Student: The target is a winged helix-turn-helix domain-containing protein from Negativibacillus, possibly just one domain of it: MEQQPLSYRMQVKICRGDKFFGPGVAQLLLLIDQYHSLQKATEQMHIAYSKAWRILREAERNIGVEIIRKKVGGAGGGGSELTDEGRDYLQRYLAFEKEVRQEADRLFAKYFLEVPDPQAHQDET

The starting design is a 63-residue minibinder: PSPEEILDRELERKLEELKRELREAGTYDEDAVYDAKDEILEAYEREFGGDGIFGAAYEDEDF

Computed backbone of the complex, before any changes:
Amino acid sequence: MEQQPLSYRMQVKICRGDKFFGPGVAQLLLLIDQYHSLQKATEQMHIAYSKAWRILREAERNIGVEIIRKKVGGAGGGGSELTDEGRDYLQRYLAFEKEVRQEADRLFAKYFLEVPDPQAHQDET
Amino acid sequence: PSPEEILDRELERKLEELKRELREAGTYDEDAVYDAKDEILEAYEREFGGDGIFGAAYEDEDF
Repeated sequence: MEQQPLSYRMQVKICRGDKFFGPGVAQLLLLIDQYHSLQKATEQMHIAYSKAWRILREAERNIGVEIIRKKVGGAGGGGSELTDEGRDYLQRYLAFEKEVRQEADRLFAKYFLEVPDPQAHQDET
Repeated sequence: PSPEEILDRELERKLEELKRELREAGTYDEDAVYDAKDEILEAYEREFGGDGIFGAAYEDEDF
């Protein structure tokens, strides 16, 4: 009776033993880059400031460099921005995740989906 | 309560104390309050080290 198409779910997380950089960290950094504010980024993700802070400290510890720095003296105060190193690591993660997902999509289709005839019926596929 | 909830409550408590002190001194400054968030969390990190609240692996799968 279920008519939902077959699909898969996957998340890519960078680890040193425990994880320290997954999709949520990537999203947090993208939002910081957009808003120039850790506070605003956490509001958009609906997470506590202290949670985001701890997660970023863990990422910095595992990467070995600062990925966020204070943007002091700006209008409104309290701003944050990505370091060059943080932006580089974020871009590497995004590229890695994208290529892994592209390959996973191809493999999923290969092993779990047959490519239907494009002219096949729209009501039972 | 979760470690993140405990830490967030402590941060909020310390920030409200700071705001009260700044108002009483007539020196309230929103930038000073924003800057204090990270200082407070750094102090807790130093006090607890890598154990306890700051040493626990975060459990949110998405991060």

Where does it sit?

Tutor: Mainly along the target helix running from Tyr49 to Arg61, with its tail reaching toward the target's Gly24 and Val25. All structures and outcomes here are computed predictions, not laboratory measurements. Each round makes substitutions in the incumbent, the best binder so far, and is judged against it.

Student: Tell me whether leucine 7 to serine affects binding.

Tutor: It seems to: predicted binding weakens greatly. Leu7, in the binder's first helix, rests against the target's Ser50, and with serine the binder cannot be placed reliably. Hydrophobic bulk may help support that helix.

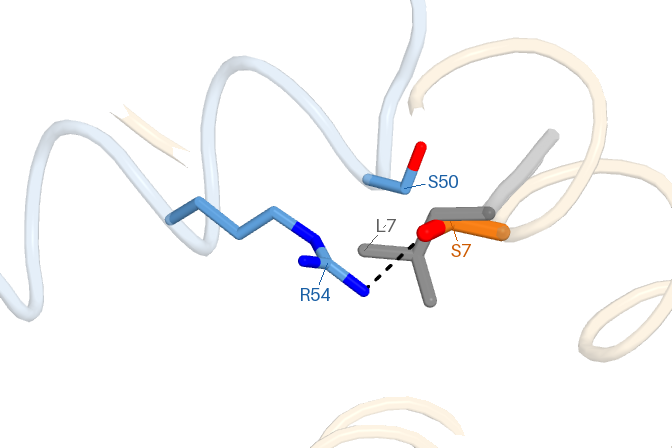
Leucine 7 to serine, with the old side chain gray, the new one orange, and target residues Ser50 and Arg54 blue. Each close-up shows one of several predicted models, with close polar atoms joined by dashes; the text counts only contacts that most of the models share.

Student: Can the glutamate 42 to serine variant out-bind the incumbent?

Tutor: Yes, it is predicted to, and it becomes the incumbent. Both side chains touch the target's Trp53 from the second helix. Elsewhere, binder Asp8 gains a salt bridge to target Arg54, while binder Leu7 leaves target Ser50. The smaller residue may let the interface settle differently.

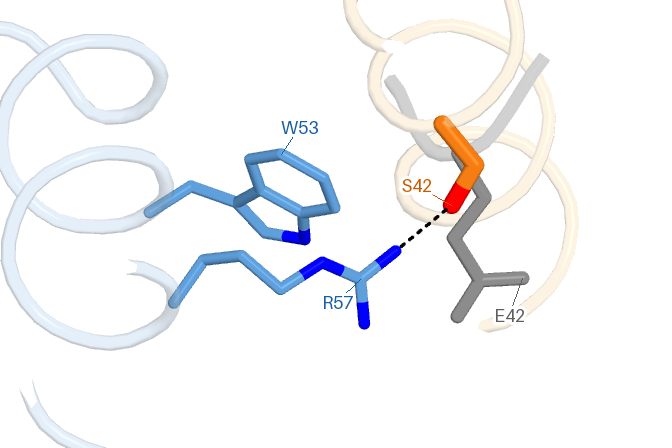
Glutamate 42 to serine, with target Trp53 and Arg57.

Student: How do leucine 7 to phenylalanine, glycine 55 to lysine and aspartate 62 to arginine together alter recognition?

Tutor: Predicted recognition improves, and all three carry forward. Binder Phe7 only grazes target Ser50, and binder Lys55 has no lasting partner. In the tail, Arg62 keeps a backbone hydrogen bond to target Gly24, but loses the bond to target Gln11 and sits near the target's likewise positive Lys51. Binder Asp8 gains hydrogen bonds to the target's backbone. No single substitution can take the credit.

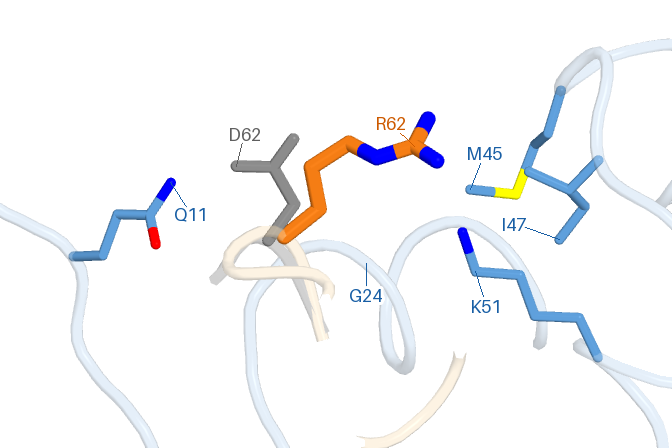
Aspartate 62 to arginine, with target Gln11, Gly24, Met45, Ile47 and Lys51.

Student: Does phenylalanine 54 to methionine make binding tighter or looser?

Tutor: Much looser, by prediction. From the third helix, binder Phe54 lies against the target's Ser50, Trp53 and Arg54, and methionine retains only Arg54. A flexible chain probably cannot replace the ring's broad face.

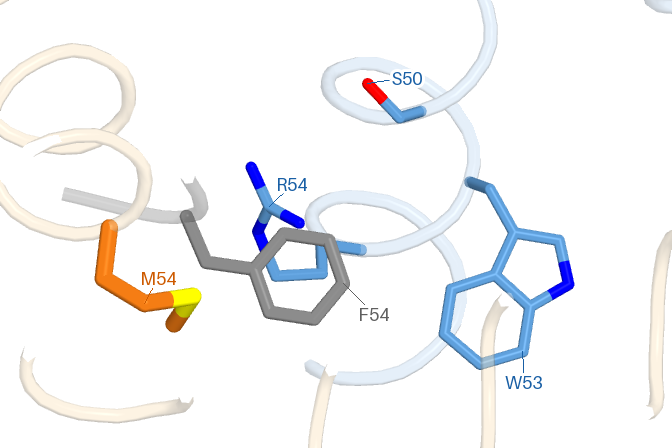
Phenylalanine 54 to methionine, with target Ser50, Trp53 and Arg54.

Student: Tell me whether glutamate 45 to valine affects binding.

Tutor: It appears to: modelled binding weakens sharply. Glu45, in the binder's second helix, touches the target's Trp53 and forms salt bridges with its Arg54 and Arg61. Valine touches Trp53 and Arg54 but cannot pair with a charge, which is the likely cost.

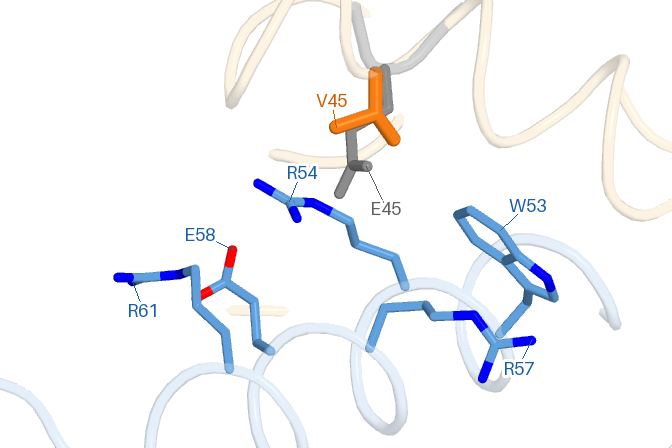
Glutamate 45 to valine, with target Trp53, Arg54, Arg57, Glu58 and Arg61.

Student: Can glutamate 45 to glutamine beat the incumbent?

Tutor: No, it is predicted to fall far short. Glutamine has nearly the same shape and still meets target Trp53, but the salt bridges disappear. That points to the negative charge as the useful feature.

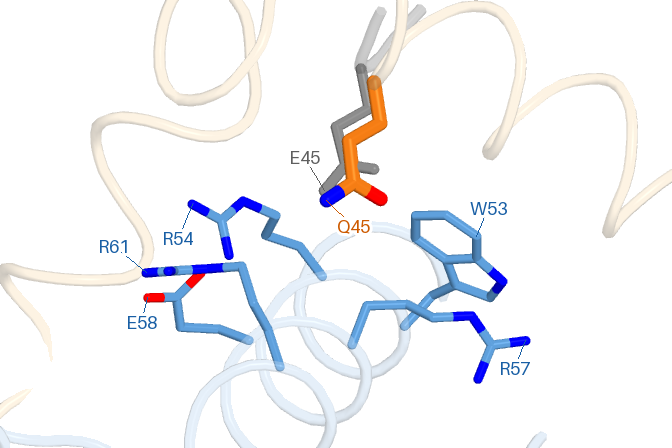
Glutamate 45 to glutamine, with target Trp53, Arg54, Arg57, Glu58 and Arg61.

Student: How does alanine 56 to glutamate alter recognition?

Tutor: Computed recognition worsens greatly. Ala56, in the binder's third helix, just brushes target Lys51, and glutamate finds no stable partner. Binder Phe63 also loses its backbone bond to target Gly22, but the contacts don't readily explain so large a drop.

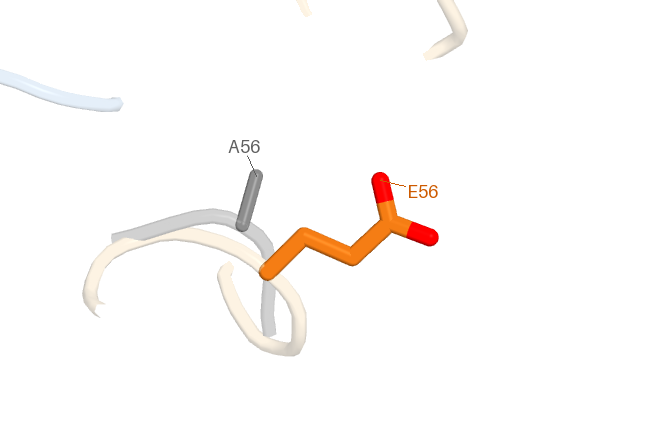
Alanine 56 to glutamate, with no target residue near enough to draw.

Student: Does the glutamate 45 to tryptophan variant bind more tightly or more loosely?

Tutor: Far more loosely, in the prediction. The large ring leans on the target's Trp53 and Arg54, but the salt bridges to Arg54 and Arg61 are gone. Bulk apparently cannot stand in for charge here.

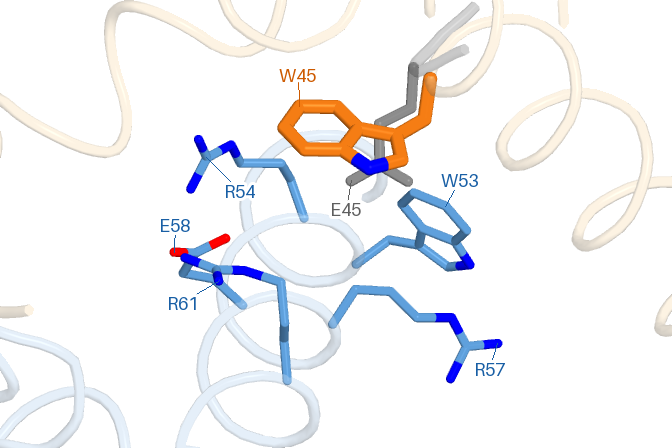
Glutamate 45 to tryptophan, with target Trp53, Arg54, Arg57, Glu58 and Arg61.

Student: Tell me whether glutamate 61 to aspartate affects binding.

Tutor: It doesn't appear to: predicted binding is about the same, so the incumbent keeps Glu61. At this tail position, either acid makes a backbone hydrogen bond and a salt bridge with target Lys13, so the shorter reach seems tolerated.

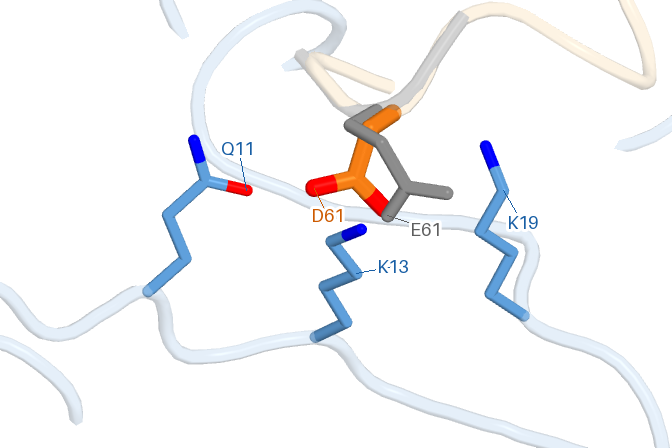
Glutamate 61 to aspartate, with target Gln11, Lys13 and Lys19.

Student: Can the leucine 11 to phenylalanine variant out-bind the incumbent?

Tutor: Yes, according to the prediction, and it takes over. Leu11, in the binder's first helix, has no consistent contact, whereas phenylalanine reaches the target's Tyr49 and Ser50, plausibly filling a gap. Nearby, binder Glu4 and Asp8 gain salt bridges to target Arg54, though Asp8 gives up its bonds to the target's backbone.

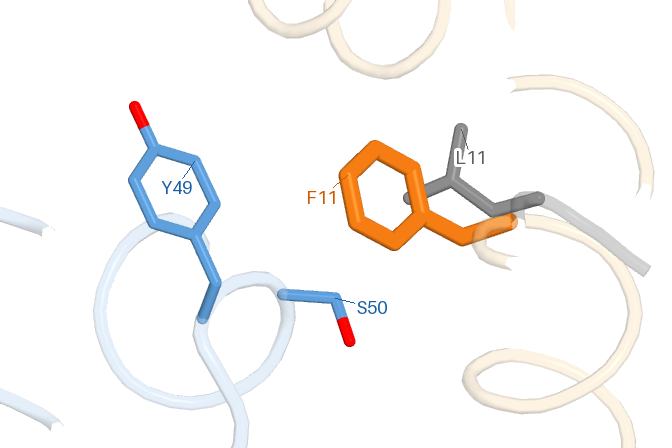
Leucine 11 to phenylalanine, with the old binder laid onto the new pose beside target Tyr49 and Ser50.

Student: How do leucine 41 to glutamate, glutamate 45 to isoleucine and arginine 62 to methionine alter recognition?

Tutor: Predicted recognition becomes far worse, and no dependable arrangement emerges. In the incumbent, Leu41 nestles against the target's Tyr49, Ser50 and Trp53, Glu45 pairs with target Arg57 and Arg61, and Arg62 bonds to the backbone of target Gly24 and Met45. Burying a charge while removing salt bridges could be responsible, but the effects cannot be separated.

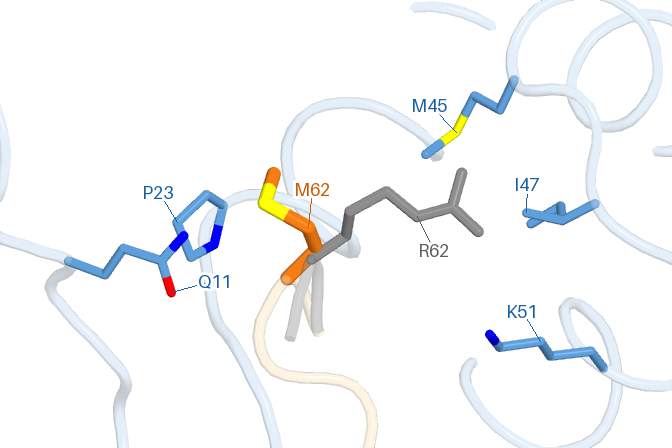
Arginine 62 to methionine, with target Gln11, Pro23, Met45, Ile47 and Lys51.

Student: On this incumbent, does glutamate 45 to valine give tighter or looser binding?

Tutor: Looser, as modelled. Valine keeps the contact with target Trp53 but forfeits the salt bridges to target Arg57 and Arg61. The glutamate's partners have shifted since the earlier incumbent, yet its charge still seems to matter.

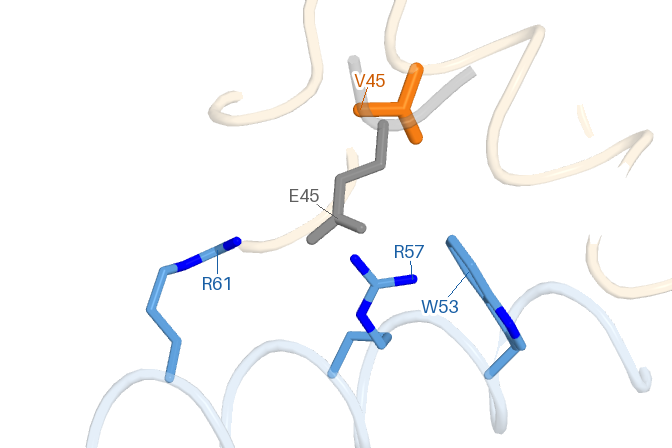
Glutamate 45 to valine, with target Trp53, Arg57 and Arg61.

Student: Tell me whether aspartate 38 to serine, phenylalanine 54 to isoleucine and tyrosine 58 to glutamine together affect binding.

Tutor: They seem to: binding is expected to weaken. The target's Trp53 loses both its hydrogen bond with binder Asp38 and its contact with binder Phe54. Binder Tyr58 lies among the target's Lys19, Phe20, Ile55 and Glu58, whereas glutamine hydrogen-bonds to Lys19 and Glu58 without that packing. Any of these losses could contribute.

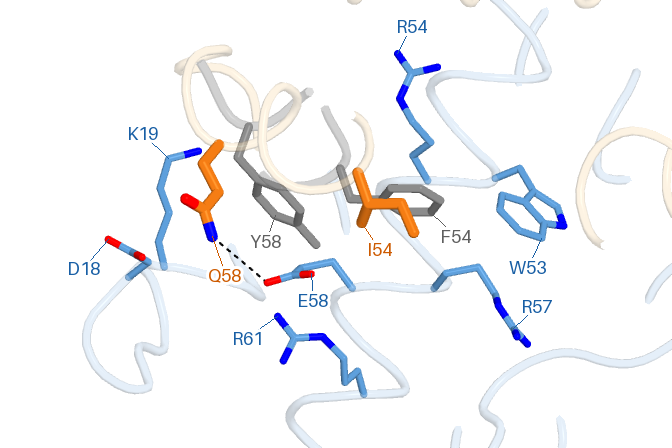
Tyrosine 58 to glutamine and phenylalanine 54 to isoleucine, with target residues including Lys19, Trp53, Arg54 and Glu58.

Student: Can glutamate 4 to leucine beat the incumbent?

Tutor: No, its predicted binding falls far short. Glu4, early in the binder's first helix, forms a salt bridge with target Arg54, which leucine hardly reaches. This arginine-rich surface again seems to prefer an acid.

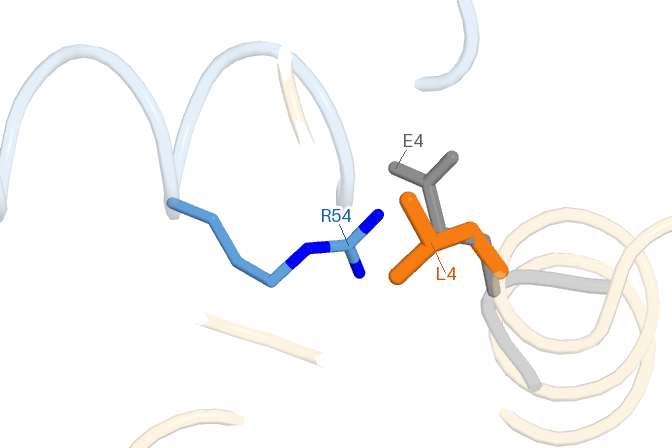
Glutamate 4 to leucine, with target Arg54.

Student: How do glutamate 30 to aspartate, lysine 37 to glutamate and phenylalanine 63 to glutamine alter recognition?

Tutor: Modelled recognition worsens greatly, leaving the binder's placement uncertain. In the incumbent, Glu30 touches target Gly77, while Lys37 bonds to target Gln39 and lies against target Tyr49. Binder Phe63 sits in a hydrophobic patch that includes the target's Val25, Met45, Ile47 and Ile55. A polar residue probably suits that patch poorly, although the charge reversal or the shortened acid may also hurt.

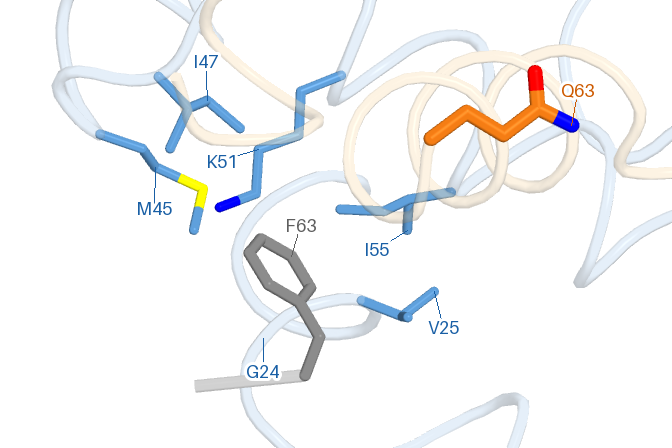
Phenylalanine 63 to glutamine, with the variant laid onto the earlier design's pose beside target Gly24, Val25, Met45, Ile47, Lys51 and Ile55.

Student: With phenylalanine 7 to tyrosine, phenylalanine 11 to tyrosine and phenylalanine 54 to leucine, is binding tighter or looser?

Tutor: It is predicted to be looser. Binder Tyr11 preserves the contacts with target Tyr49 and Ser50, while binder Tyr7 keeps target Arg54 but leaves Ser50. Binder Leu54 trades target Trp53 for Glu58. That echoes the other replacements of Phe54, though the added hydroxyls may share the blame.

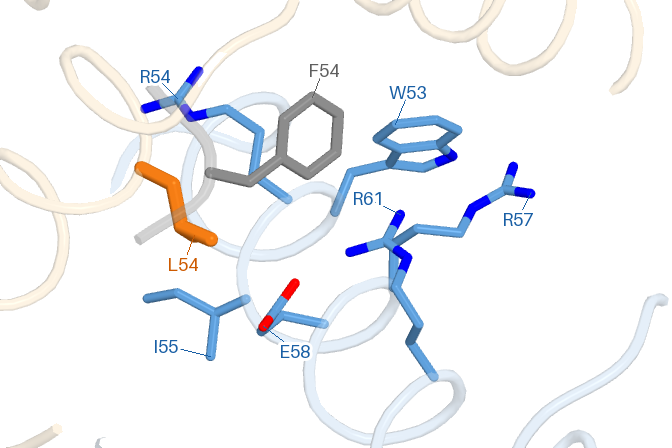
Phenylalanine 54 to leucine, with target residues including Trp53, Arg54 and Glu58.

Student: Tell me whether phenylalanine 7 to asparagine, phenylalanine 11 to leucine and tyrosine 58 to serine affect binding.

Tutor: They appear to: computed binding weakens greatly. The rings sit snugly against the target, while their replacements only skim its Ser50, Tyr49 and Lys19, respectively. Binder Glu4 and Asp8 also lose their salt bridges to target Arg54. The combined loss of aromatic surface is a plausible cause.

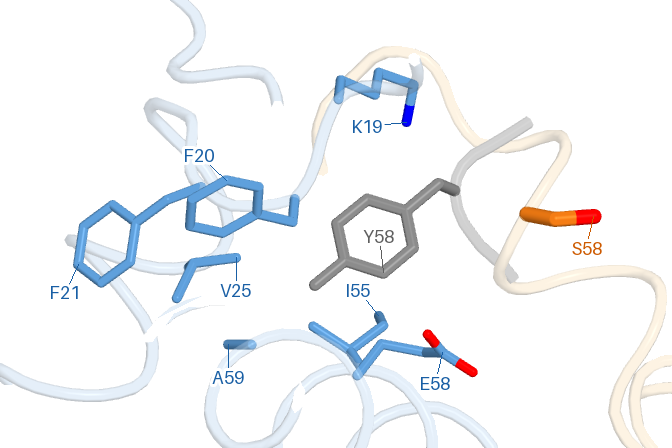
Tyrosine 58 to serine, with target residues including Lys19, Phe20, Ile55 and Glu58.

Student: Which design is best overall?

Tutor: The one carrying Phe7, Phe11, Ser42, Lys55 and Arg62. It is predicted to bind far better than the starting design, and its interface is modelled with confidence.

Its sequence is: PSPEEIFDREFERKLEELKRELREAGTYDEDAVYDAKDEILSAYEREFGGDGIFKAAYEDERF

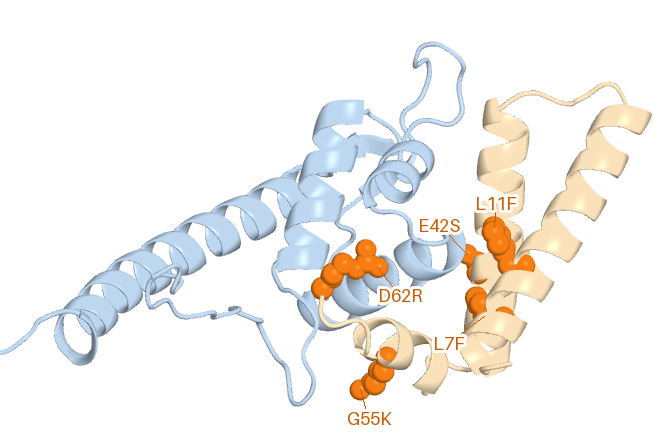
The whole final complex, with the target pale blue, the binder pale orange, and side chains that differ from the start as orange spheres.

Student: So what does this target want from a binder?

Tutor: The predictions favor hydrophobic cover over the target's Tyr49, Ser50 and Trp53, supplied by binder Leu41 and by phenylalanines at 11 and 54, with a bulky nonpolar residue at 7. They also favor acids at binder positions 4 and 45, facing the target's Arg54, Arg57 and Arg61. Serine is preferred to glutamate at binder position 42, and either acid serves at 61.

The binder's Tyr58 and Phe63 add aromatic packing around target Ile55, and its Lys37 and Asp38 supply hydrogen bonds. These look worth keeping, though like Leu41 they change only in combinations, so their individual importance is less certain.

The predictions argue against neutralizing binder positions 4 or 45, removing the ring at 54, or placing serine at 7 or glutamate at 56.